Biochemist: A tyrosine on one of the target's helices stands out, with the binder's second helix lying across it. The target is a gamma-glutamylcyclotransferase family protein from a Planctomycetaceae bacterium, and the binder is an 83-residue minibinder.

Target: MFPHDTPDPARTLIFAYGTLMRGECRHQYLDNQQFLGEALTLPKYRLVNCGTYPGLLDAPESGQSVYGEVWAVSAACKRVLDEVEGVDDKLYEARTVQLGSQFAASPVIAYFYLPDASALPVIDPDWRKFSST

Starting binder: MERDRDREREERERERREFRETYRELERLLRQPVPDILRVLIEEAEEAHRRFRQGGDAKLLIYPVRIALRLVQRYLREAEEAQ

Structure prediction before any mutation:
């Protein structure tokens, strides 16, 4: 009896820390999605340089807080993001990231780098400092 | 120890062959027009190819090429089915 009272399909919250952020080369894939704000992760992560894009890693004991943006994306957008981030190619894995502040209680998804990163350089946990100009 | 070095050399050569083959297929498909939303992925694959020709690590550089190839293939398949 209440199909019209059902909330719209749940949107996914995405933490963009690299090329999807505003001003970055892949940002167009977030066109028409809702920007919710800037965020920092808990200090449990690490950013590495994977060439022309960053990789997010778990670093539970000596990690840093990674800067990024939180976007609410439709199911269709989430499907596109999984494709362009190469989830099927085992480049990234979509899973929950722990954020601070206004997003601490929200289930937010980030794309975590899957290949062996042991030889990759650790970079500033704010990709914008690496990617600018 | 020497077997480990031989295995690494053989793996690197396999990775470089795969890169060349994968990029060649992408080039073949790009003889057709593709939508602008795929252009950034294609540019990333082209940059990966430039770095590959300069001796860059194919294990890392292959991902932009694989992703671009897969999505261009899907677009072309879907466009054909819509006709």
């Amino acid at each position: 009896m209440f199909p019209h009272d059902t909330p719209d399909p749940a949107r996914t919250l995405i933490f963009a820390y690299g090329t999807l952020m505003r001003g970055e080369c892949r940002h167009q894939y977030l066109d028409n999605q809702q920007f919710l704000g800037e965020a920092l992760t808990l200090p449990k992560y690490r950013l590495v340089n994977c060439g022309t894009y960053p990789g997010l890693l778990d670093a539970p004991e000596s990690g840093q807080s990674v800067y990024g943006e939180v976007w609410a994306v439709s199911a269709a957008c989430k499907r596109v993001l999984d494709e362009v981030e190469g989830v099927d190619d085992k480049l990234y894995e979509a899973r929950t990231v722990q954020l601070g502040s206004q997003f601490a209680a929200s289930p937010v998804i980030a794309y975590f780098y899957l290949p062996d990163a042991s030889a990759l350089p650790v970079i500033d946990p704010d990709w914008r400092k690496f990617s600018s100009t | 120890m020497e077997r480990d070095r031989d295995r690494e050399r053989e793996e690197r050569e396999r990775e470089r062959r795969e890169f060349r083959e994968t990029y060649r297929e992408l080039e073949r498909l790009l003889r057709q027009p593709v939508p602008d939303i795929l252009r950034v992925l294609i540019e990333e694959a082209e940059e990966a190819h430039r770095r590959f020709r300069q001796g860059g690590d194919a294990k890392l550089l292959i991902y932009p090429v694989r992703i671009a190839l897969r999505l261009v293939q899907r677009y072309l398949r879907e466009a054909e089915e819509a006709q």

Structural biologist: That is the target's Tyr29, and the binder's third helix covers the neighbouring surface. All structures and binding changes here are computed, not measured. Each step mutates the template, meaning the best binder so far.

Biochemist: What does histidine in place of Leu60 do?

Structural biologist: Leu60, on helix 3, rests against target Leu120. Predicted binding is essentially unchanged, so the template stays. Histidine adds hydrogen bonds to target Tyr53, Tyr113 and Asp116, but these may only repay the cost of taking a polar ring out of water.

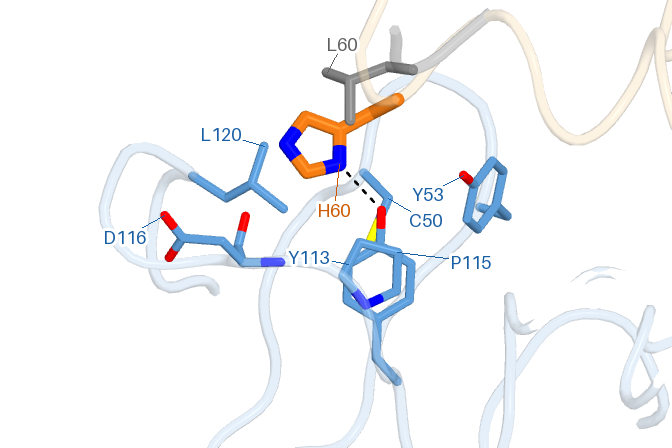
Histidine in place of Leu60 near target Tyr53, Tyr113 and Leu120, with the old side chain gray, the new orange and the target blue. The close-ups each come from a single predicted structure, whose polar contacts are dashed; the description keeps to bonds found in a majority of the models.

Biochemist: And arginine in place of Ile37, with tyrosine in place of both Leu41 and Arg66?

Structural biologist: Ile37 and Leu41, on helix 2, cover target Tyr29. Leu41 also meets Val84, and Arg66 grazes Asp89. Predicted binding is much weaker. The binder shifts, with Arg37 pairing with Asp89, Tyr41 meeting Val84 and Leu91, and Tyr66 making no lasting contact. Abandoning Tyr29 probably costs more than these contacts return.

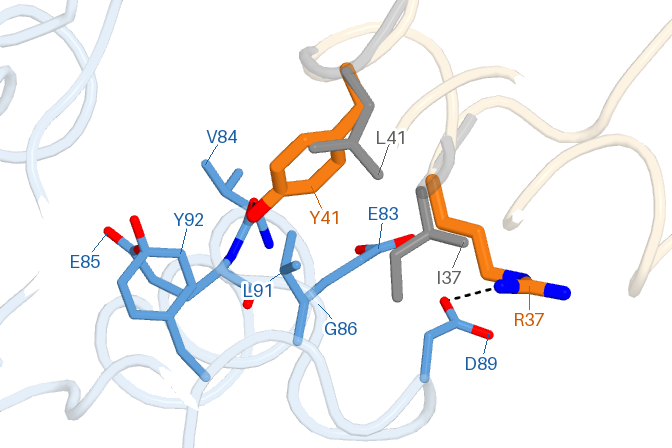
Arginine in place of Ile37 and tyrosine in place of Leu41 near target Val84 and Asp89, with the old binder overlaid on the new pose.

Biochemist: What about asparagine in place of Gln32, leucine in place of Ile37 and histidine in place of Leu60?

Structural biologist: Gln32 is in a loop, free of the target, while Ile37 touches target Tyr29 and Leu60 touches Leu120. The modelled interaction gets stronger, and this becomes the template. Asn32 stays free, Leu37 keeps a backbone hydrogen bond to Tyr29 and adds packing with Gln28, and His60 hydrogen-bonds to Tyr53 and Tyr113. Histidine alone made no difference, so the other mutations or the combination probably matter.

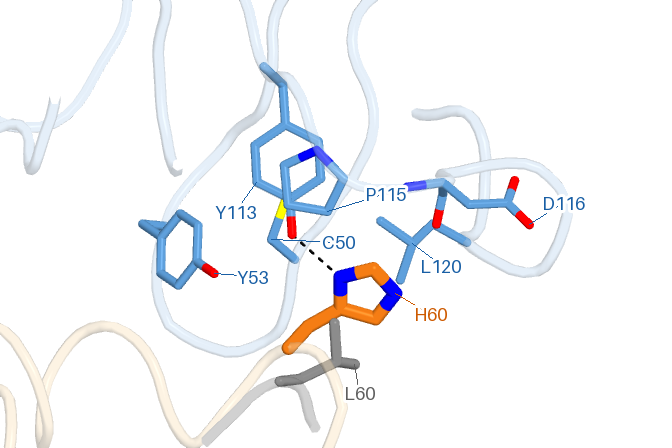
Histidine in place of Leu60 near target Tyr53, Tyr113 and Leu120.

Biochemist: Next comes glutamate in place of both Ala48 and Leu71, with valine in place of Ile67.

Structural biologist: Ala48 brushes target Thr52, Ile67 and Leu71 share Val84, and Ile67 also meets Gly86. This is predicted to weaken binding greatly, and no reliable pose emerges. Less hydrophobic cover on Val84 and a negative charge near Glu83 are plausible causes.

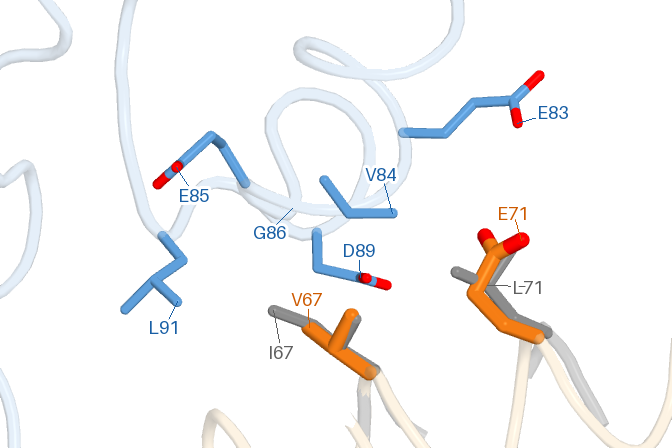
Valine in place of Ile67 and glutamate in place of Leu71 near target Glu83 and Val84.

Biochemist: How about phenylalanine in place of Leu37, lysine in place of Glu44 and methionine in place of Ile67?

Structural biologist: Leu37 lies on target Gln28 and Tyr29, and Ile67 on Val84 and Gly86. Glu44 touches Cys25 and forms a salt bridge with Arg26. Predicted binding is far weaker, with the binder's placement uncertain. Lysine facing Arg26 may be repelled, though the mutations cannot be separated.

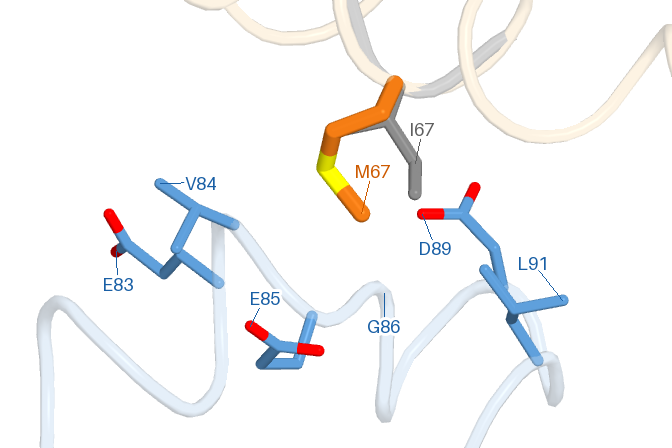
Methionine in place of Ile67 near target Val84 and Gly86, with the variant overlaid on the earlier pose.

Biochemist: And just aspartate in place of Glu44?

Structural biologist: Glu44, on helix 2, reaches both target Cys25 and Arg26. The variant is predicted to bind much worse. Aspartate keeps the salt bridge but loses Cys25, which suggests that reach matters as well as charge.

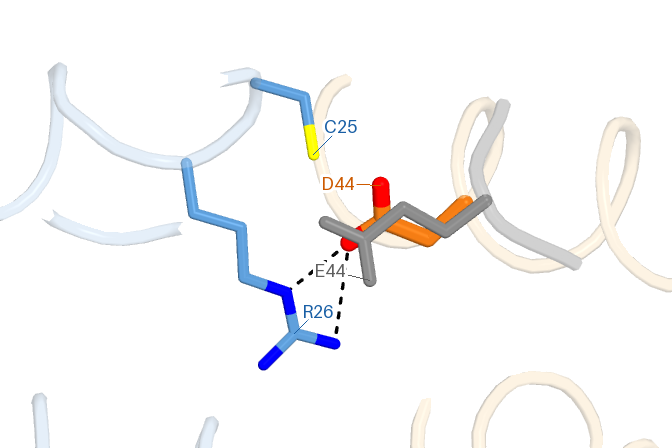
Aspartate in place of Glu44 beside target Cys25 and Arg26.

Biochemist: What happens with lysine in place of Leu61?

Structural biologist: Leu61, on helix 3, sits against target Gly51. The modelled interaction gets weaker. Lysine finds no lasting contact, probably because a flexible, charged chain prefers water to the bare backbone of a glycine.

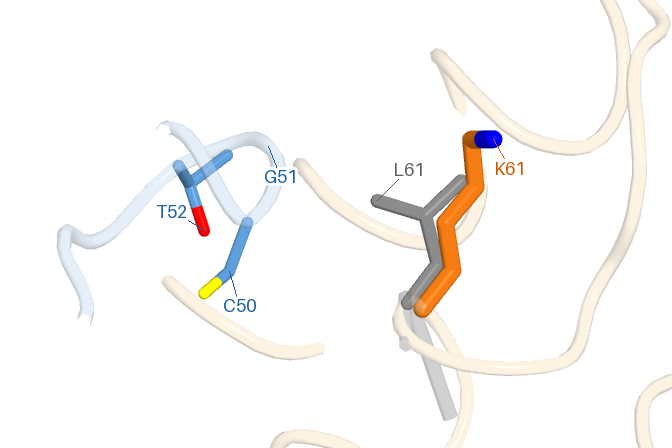
Lysine in place of Leu61 near target Gly51.

Biochemist: And alanine in place of Glu47?

Structural biologist: Glu47, on helix 2, leans on target Thr52. This is predicted to strengthen binding and is carried forward. Alanine only skims Thr52, while binder His60 gains contact with Cys50. Removing a charge with no partner may let that target loop settle closer.

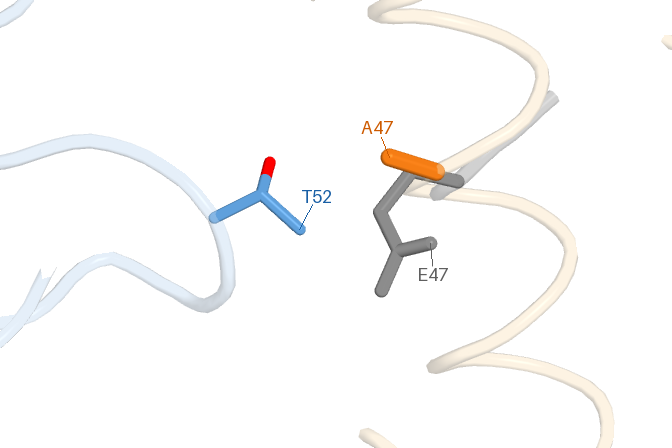
Alanine in place of Glu47 beside target Thr52.

Biochemist: Now phenylalanine in place of Leu37, tyrosine in place of Glu44 and leucine in place of Arg74?

Structural biologist: Leu37 touches target Gln28 and Tyr29, while Glu44 and Arg74 form salt bridges with Arg26 and Glu83. Predicted binding is weaker. Phe37 meets Tyr29 and Val80, Tyr44 meets Arg26 and Tyr53, and Leu74 loses touch. The aromatic packing apparently cannot replace the lost charge pairs.

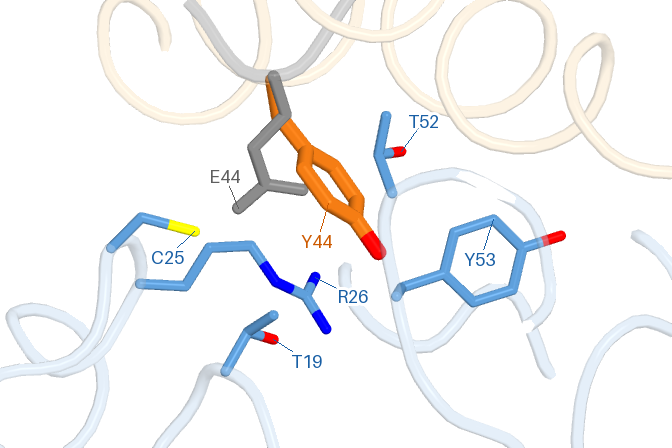
Tyrosine in place of Glu44 near target Arg26 and Tyr53.

Biochemist: What of isoleucine in place of Leu61, glutamate in place of Pro64 and threonine in place of Ile67?

Structural biologist: These helix 3 residues contact target Gly51, Tyr53 and Val84, respectively. The modelled interaction gets far weaker, without a dependable pose. Putting polar groups on this nonpolar face is a likely cause.

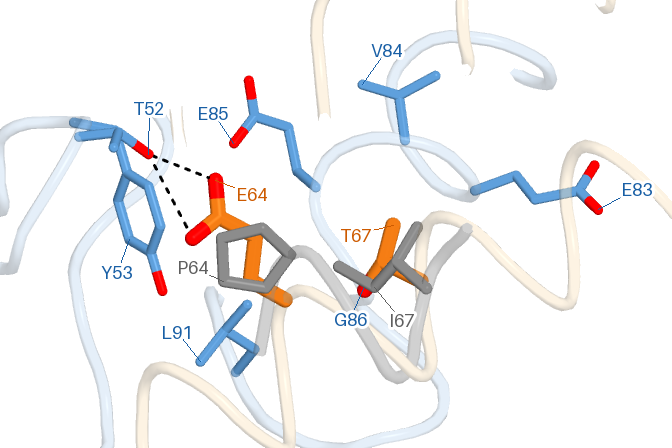
Glutamate in place of Pro64 and threonine in place of Ile67 near target Tyr53 and Val84.

Biochemist: And leucine in place of Val34, methionine in place of Ala48 and phenylalanine in place of Arg51?

Structural biologist: Val34 is a free loop residue, and Ala48 grazes target Thr52. Arg51 touches Thr52 and hydrogen-bonds to the Gly51 backbone. Predicted binding is about the same, so the template stands. Leu34 stays free, Met48 meets Thr52 and Tyr53, and Phe51 covers Gly51 and Thr52. Losses, including binder Ile67's contact with Val84, may offset this packing.

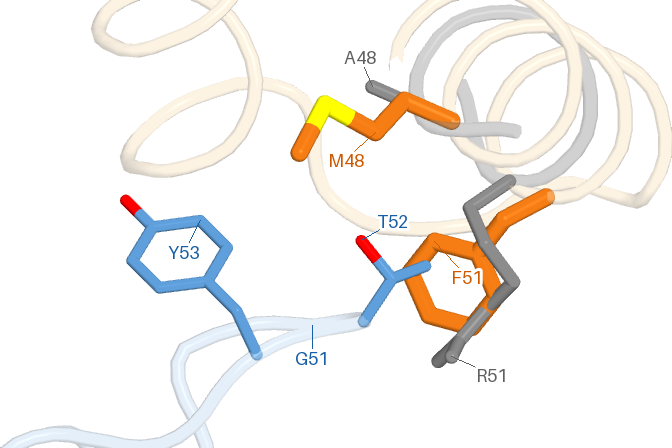
Methionine in place of Ala48 and phenylalanine in place of Arg51 near target Gly51, Thr52 and Tyr53.

Biochemist: What about glycine in place of Leu41, serine in place of Arg51 and threonine in place of Arg70?

Structural biologist: Leu41 spans target Tyr29 and Val84, and Arg51 meets Gly51 and Thr52. Arg70 pairs with Asp89 and hydrogen-bonds to the Glu83 backbone. The design is predicted to bind worse. Those contacts largely vanish, and binder Leu37 leaves Tyr29 too. The smaller residues probably cannot fill the space.

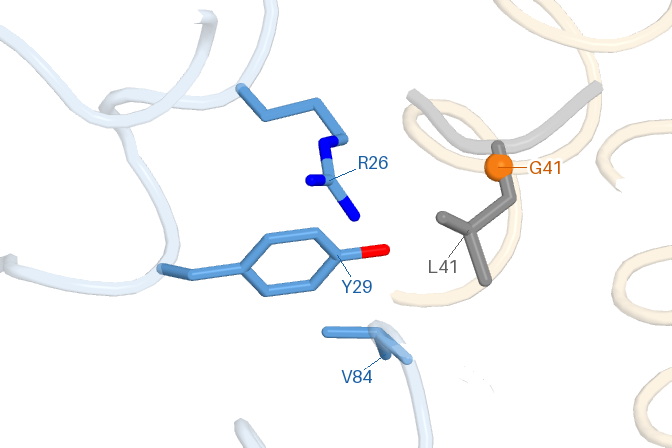
Glycine in place of Leu41 near target Tyr29 and Val84.

Biochemist: And aspartate in place of Glu15, valine in place of Arg51 and lysine in place of Arg70?

Structural biologist: Glu15, on helix 1, has no target partner. Arg51 contacts target Gly51 and Thr52, and Arg70 contacts Glu83 and Asp89. Predicted binding is stronger, making this the template. Asp15 stays free, Val51 keeps Thr52, Lys70 keeps the Asp89 salt bridge, and binder His60 gains a hydrogen bond to the Asp116 backbone. The arginines' hydrogen bonds seem dispensable, but no single mutation can take the credit.

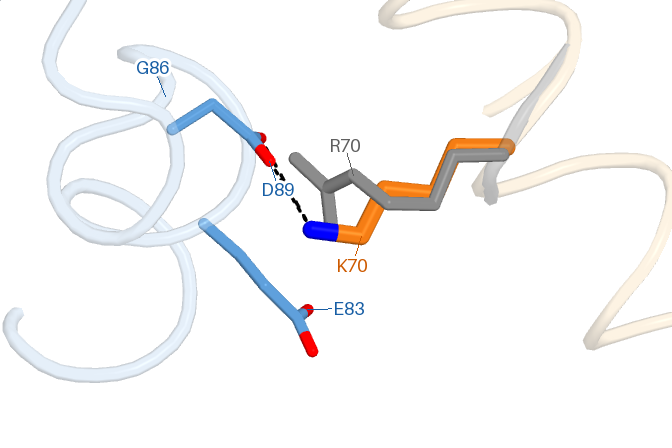
Lysine in place of Arg70 near target Glu83 and Asp89.

Biochemist: How does valine in place of Leu37 fare, with tyrosine in place of both Ile67 and Lys70?

Structural biologist: Leu37 lies on target Gln28 and Tyr29, Ile67 touches Val84, and Lys70 pairs with Asp89. It is predicted to bind far worse, and no pose is trustworthy. The rings may crowd the surface around Val84 while leaving Asp89 without a countercharge.

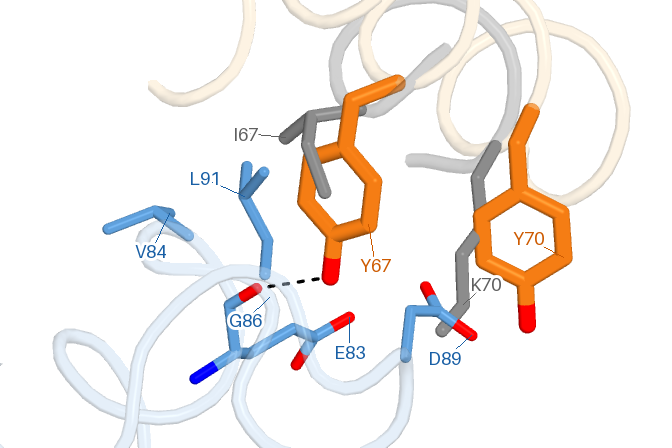
Tyrosine in place of both Ile67 and Lys70 near target Val84 and Asp89.

Biochemist: And isoleucine in place of Leu37, aspartate in place of His60 and phenylalanine in place of Tyr63?

Structural biologist: Leu37 meets target Gln28 and Tyr29, His60 hydrogen-bonds to Tyr53, Tyr113 and Asp116, and Tyr63 rests on Leu91 and Pro115. The modelled interaction gets much weaker. Ile37 and Phe63 keep those contacts, but Asp60 disengages. That makes it the main suspect, perhaps because a carboxylate suits this partly hydrophobic pocket poorly.

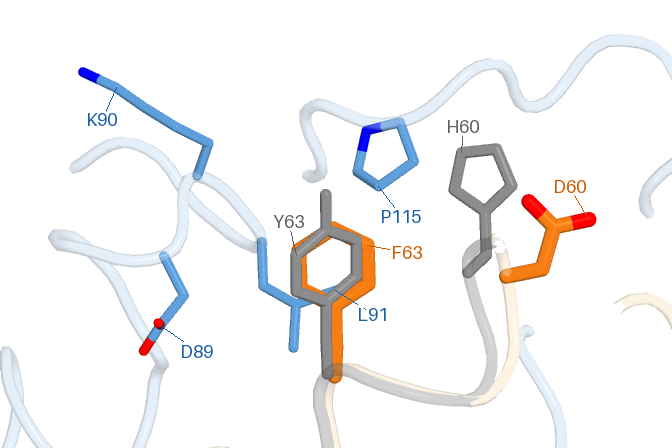
Aspartate in place of His60 and phenylalanine in place of Tyr63, with target Leu91 and Pro115 drawn and the old binder overlaid on the new pose.

Biochemist: What about alanine in place of Glu44, lysine in place of Leu61 and glutamate in place of Arg74?

Structural biologist: Glu44 pairs with target Arg26, Leu61 touches Gly51, and Arg74 pairs with Glu83. Predicted binding is far weaker, with no settled pose. Lys61 was already unfavorable alone, and removing both salt bridges probably compounds the loss.

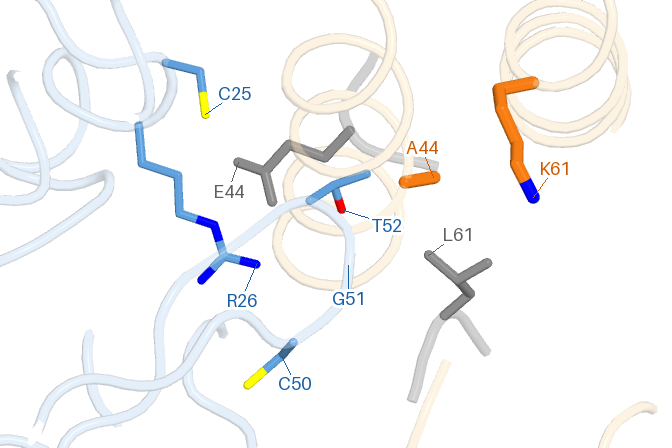
Alanine in place of Glu44 and lysine in place of Leu61 near target Arg26 and Gly51, with the variant overlaid on the earlier pose.

Biochemist: And histidine in place of Tyr75?

Structural biologist: Tyr75, on helix 3, makes no lasting target contact. Predicted binding hardly changes, and the template stays. Histidine makes none either, as expected outside the interface.

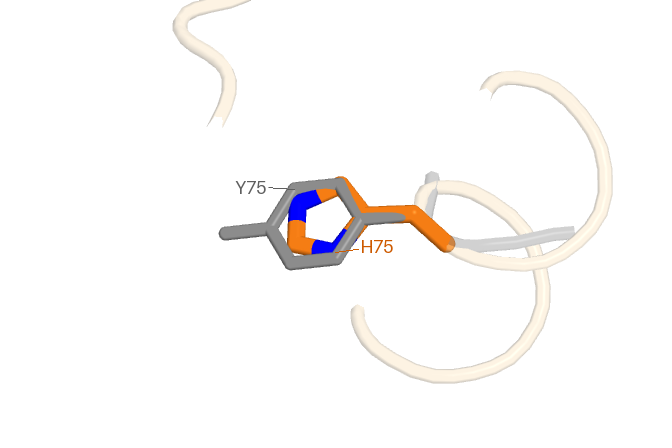
Histidine in place of Tyr75, with no target residue near enough to draw.

Biochemist: Which design comes out best?

Structural biologist: The template carrying Asp15, Asn32, Leu37, Ala47, Val51, His60 and Lys70. It is predicted to bind far better than the starting design, with a confidently modelled interface.

Final binder: MERDRDREREERERDRREFRETYRELERLLRNPVPDLLRVLIEEAEAAHRVFRQGGDAKHLIYPVRIALKLVQRYLREAEEAQ

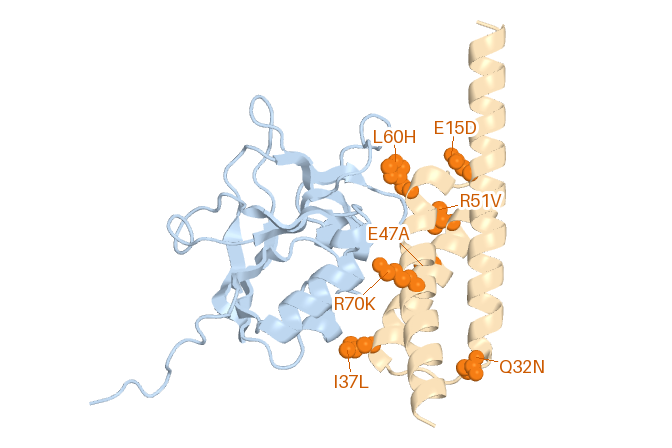
The final complex, with the target pale blue, the binder pale orange and mutated side chains as orange spheres.

Biochemist: So what does this target want?

Structural biologist: The predictions favor aliphatic binder residues on target Tyr29 and Val84, supplied by Leu37, Val40, Leu41, Ile67 and Leu71. Binder Leu61, Pro64 and Tyr63 extend the packing to target Gly51, Tyr53 and Pro115. His60 suits the pocket by target Tyr113, though it brings no gain alone, and compact, uncharged Ala47 and Val51 suit target Thr52. Charges should be complementary, with binder Glu44 facing Arg26, Lys70 facing Asp89 and Arg74 facing Glu83.

The clearest things to avoid are shortening Glu44, putting lysine at 61 and keeping glutamate at 47. On the less direct evidence of combined mutations, the predictions also disfavor aspartate at 60, replacing Leu41 or Ile67, and breaking the salt bridges.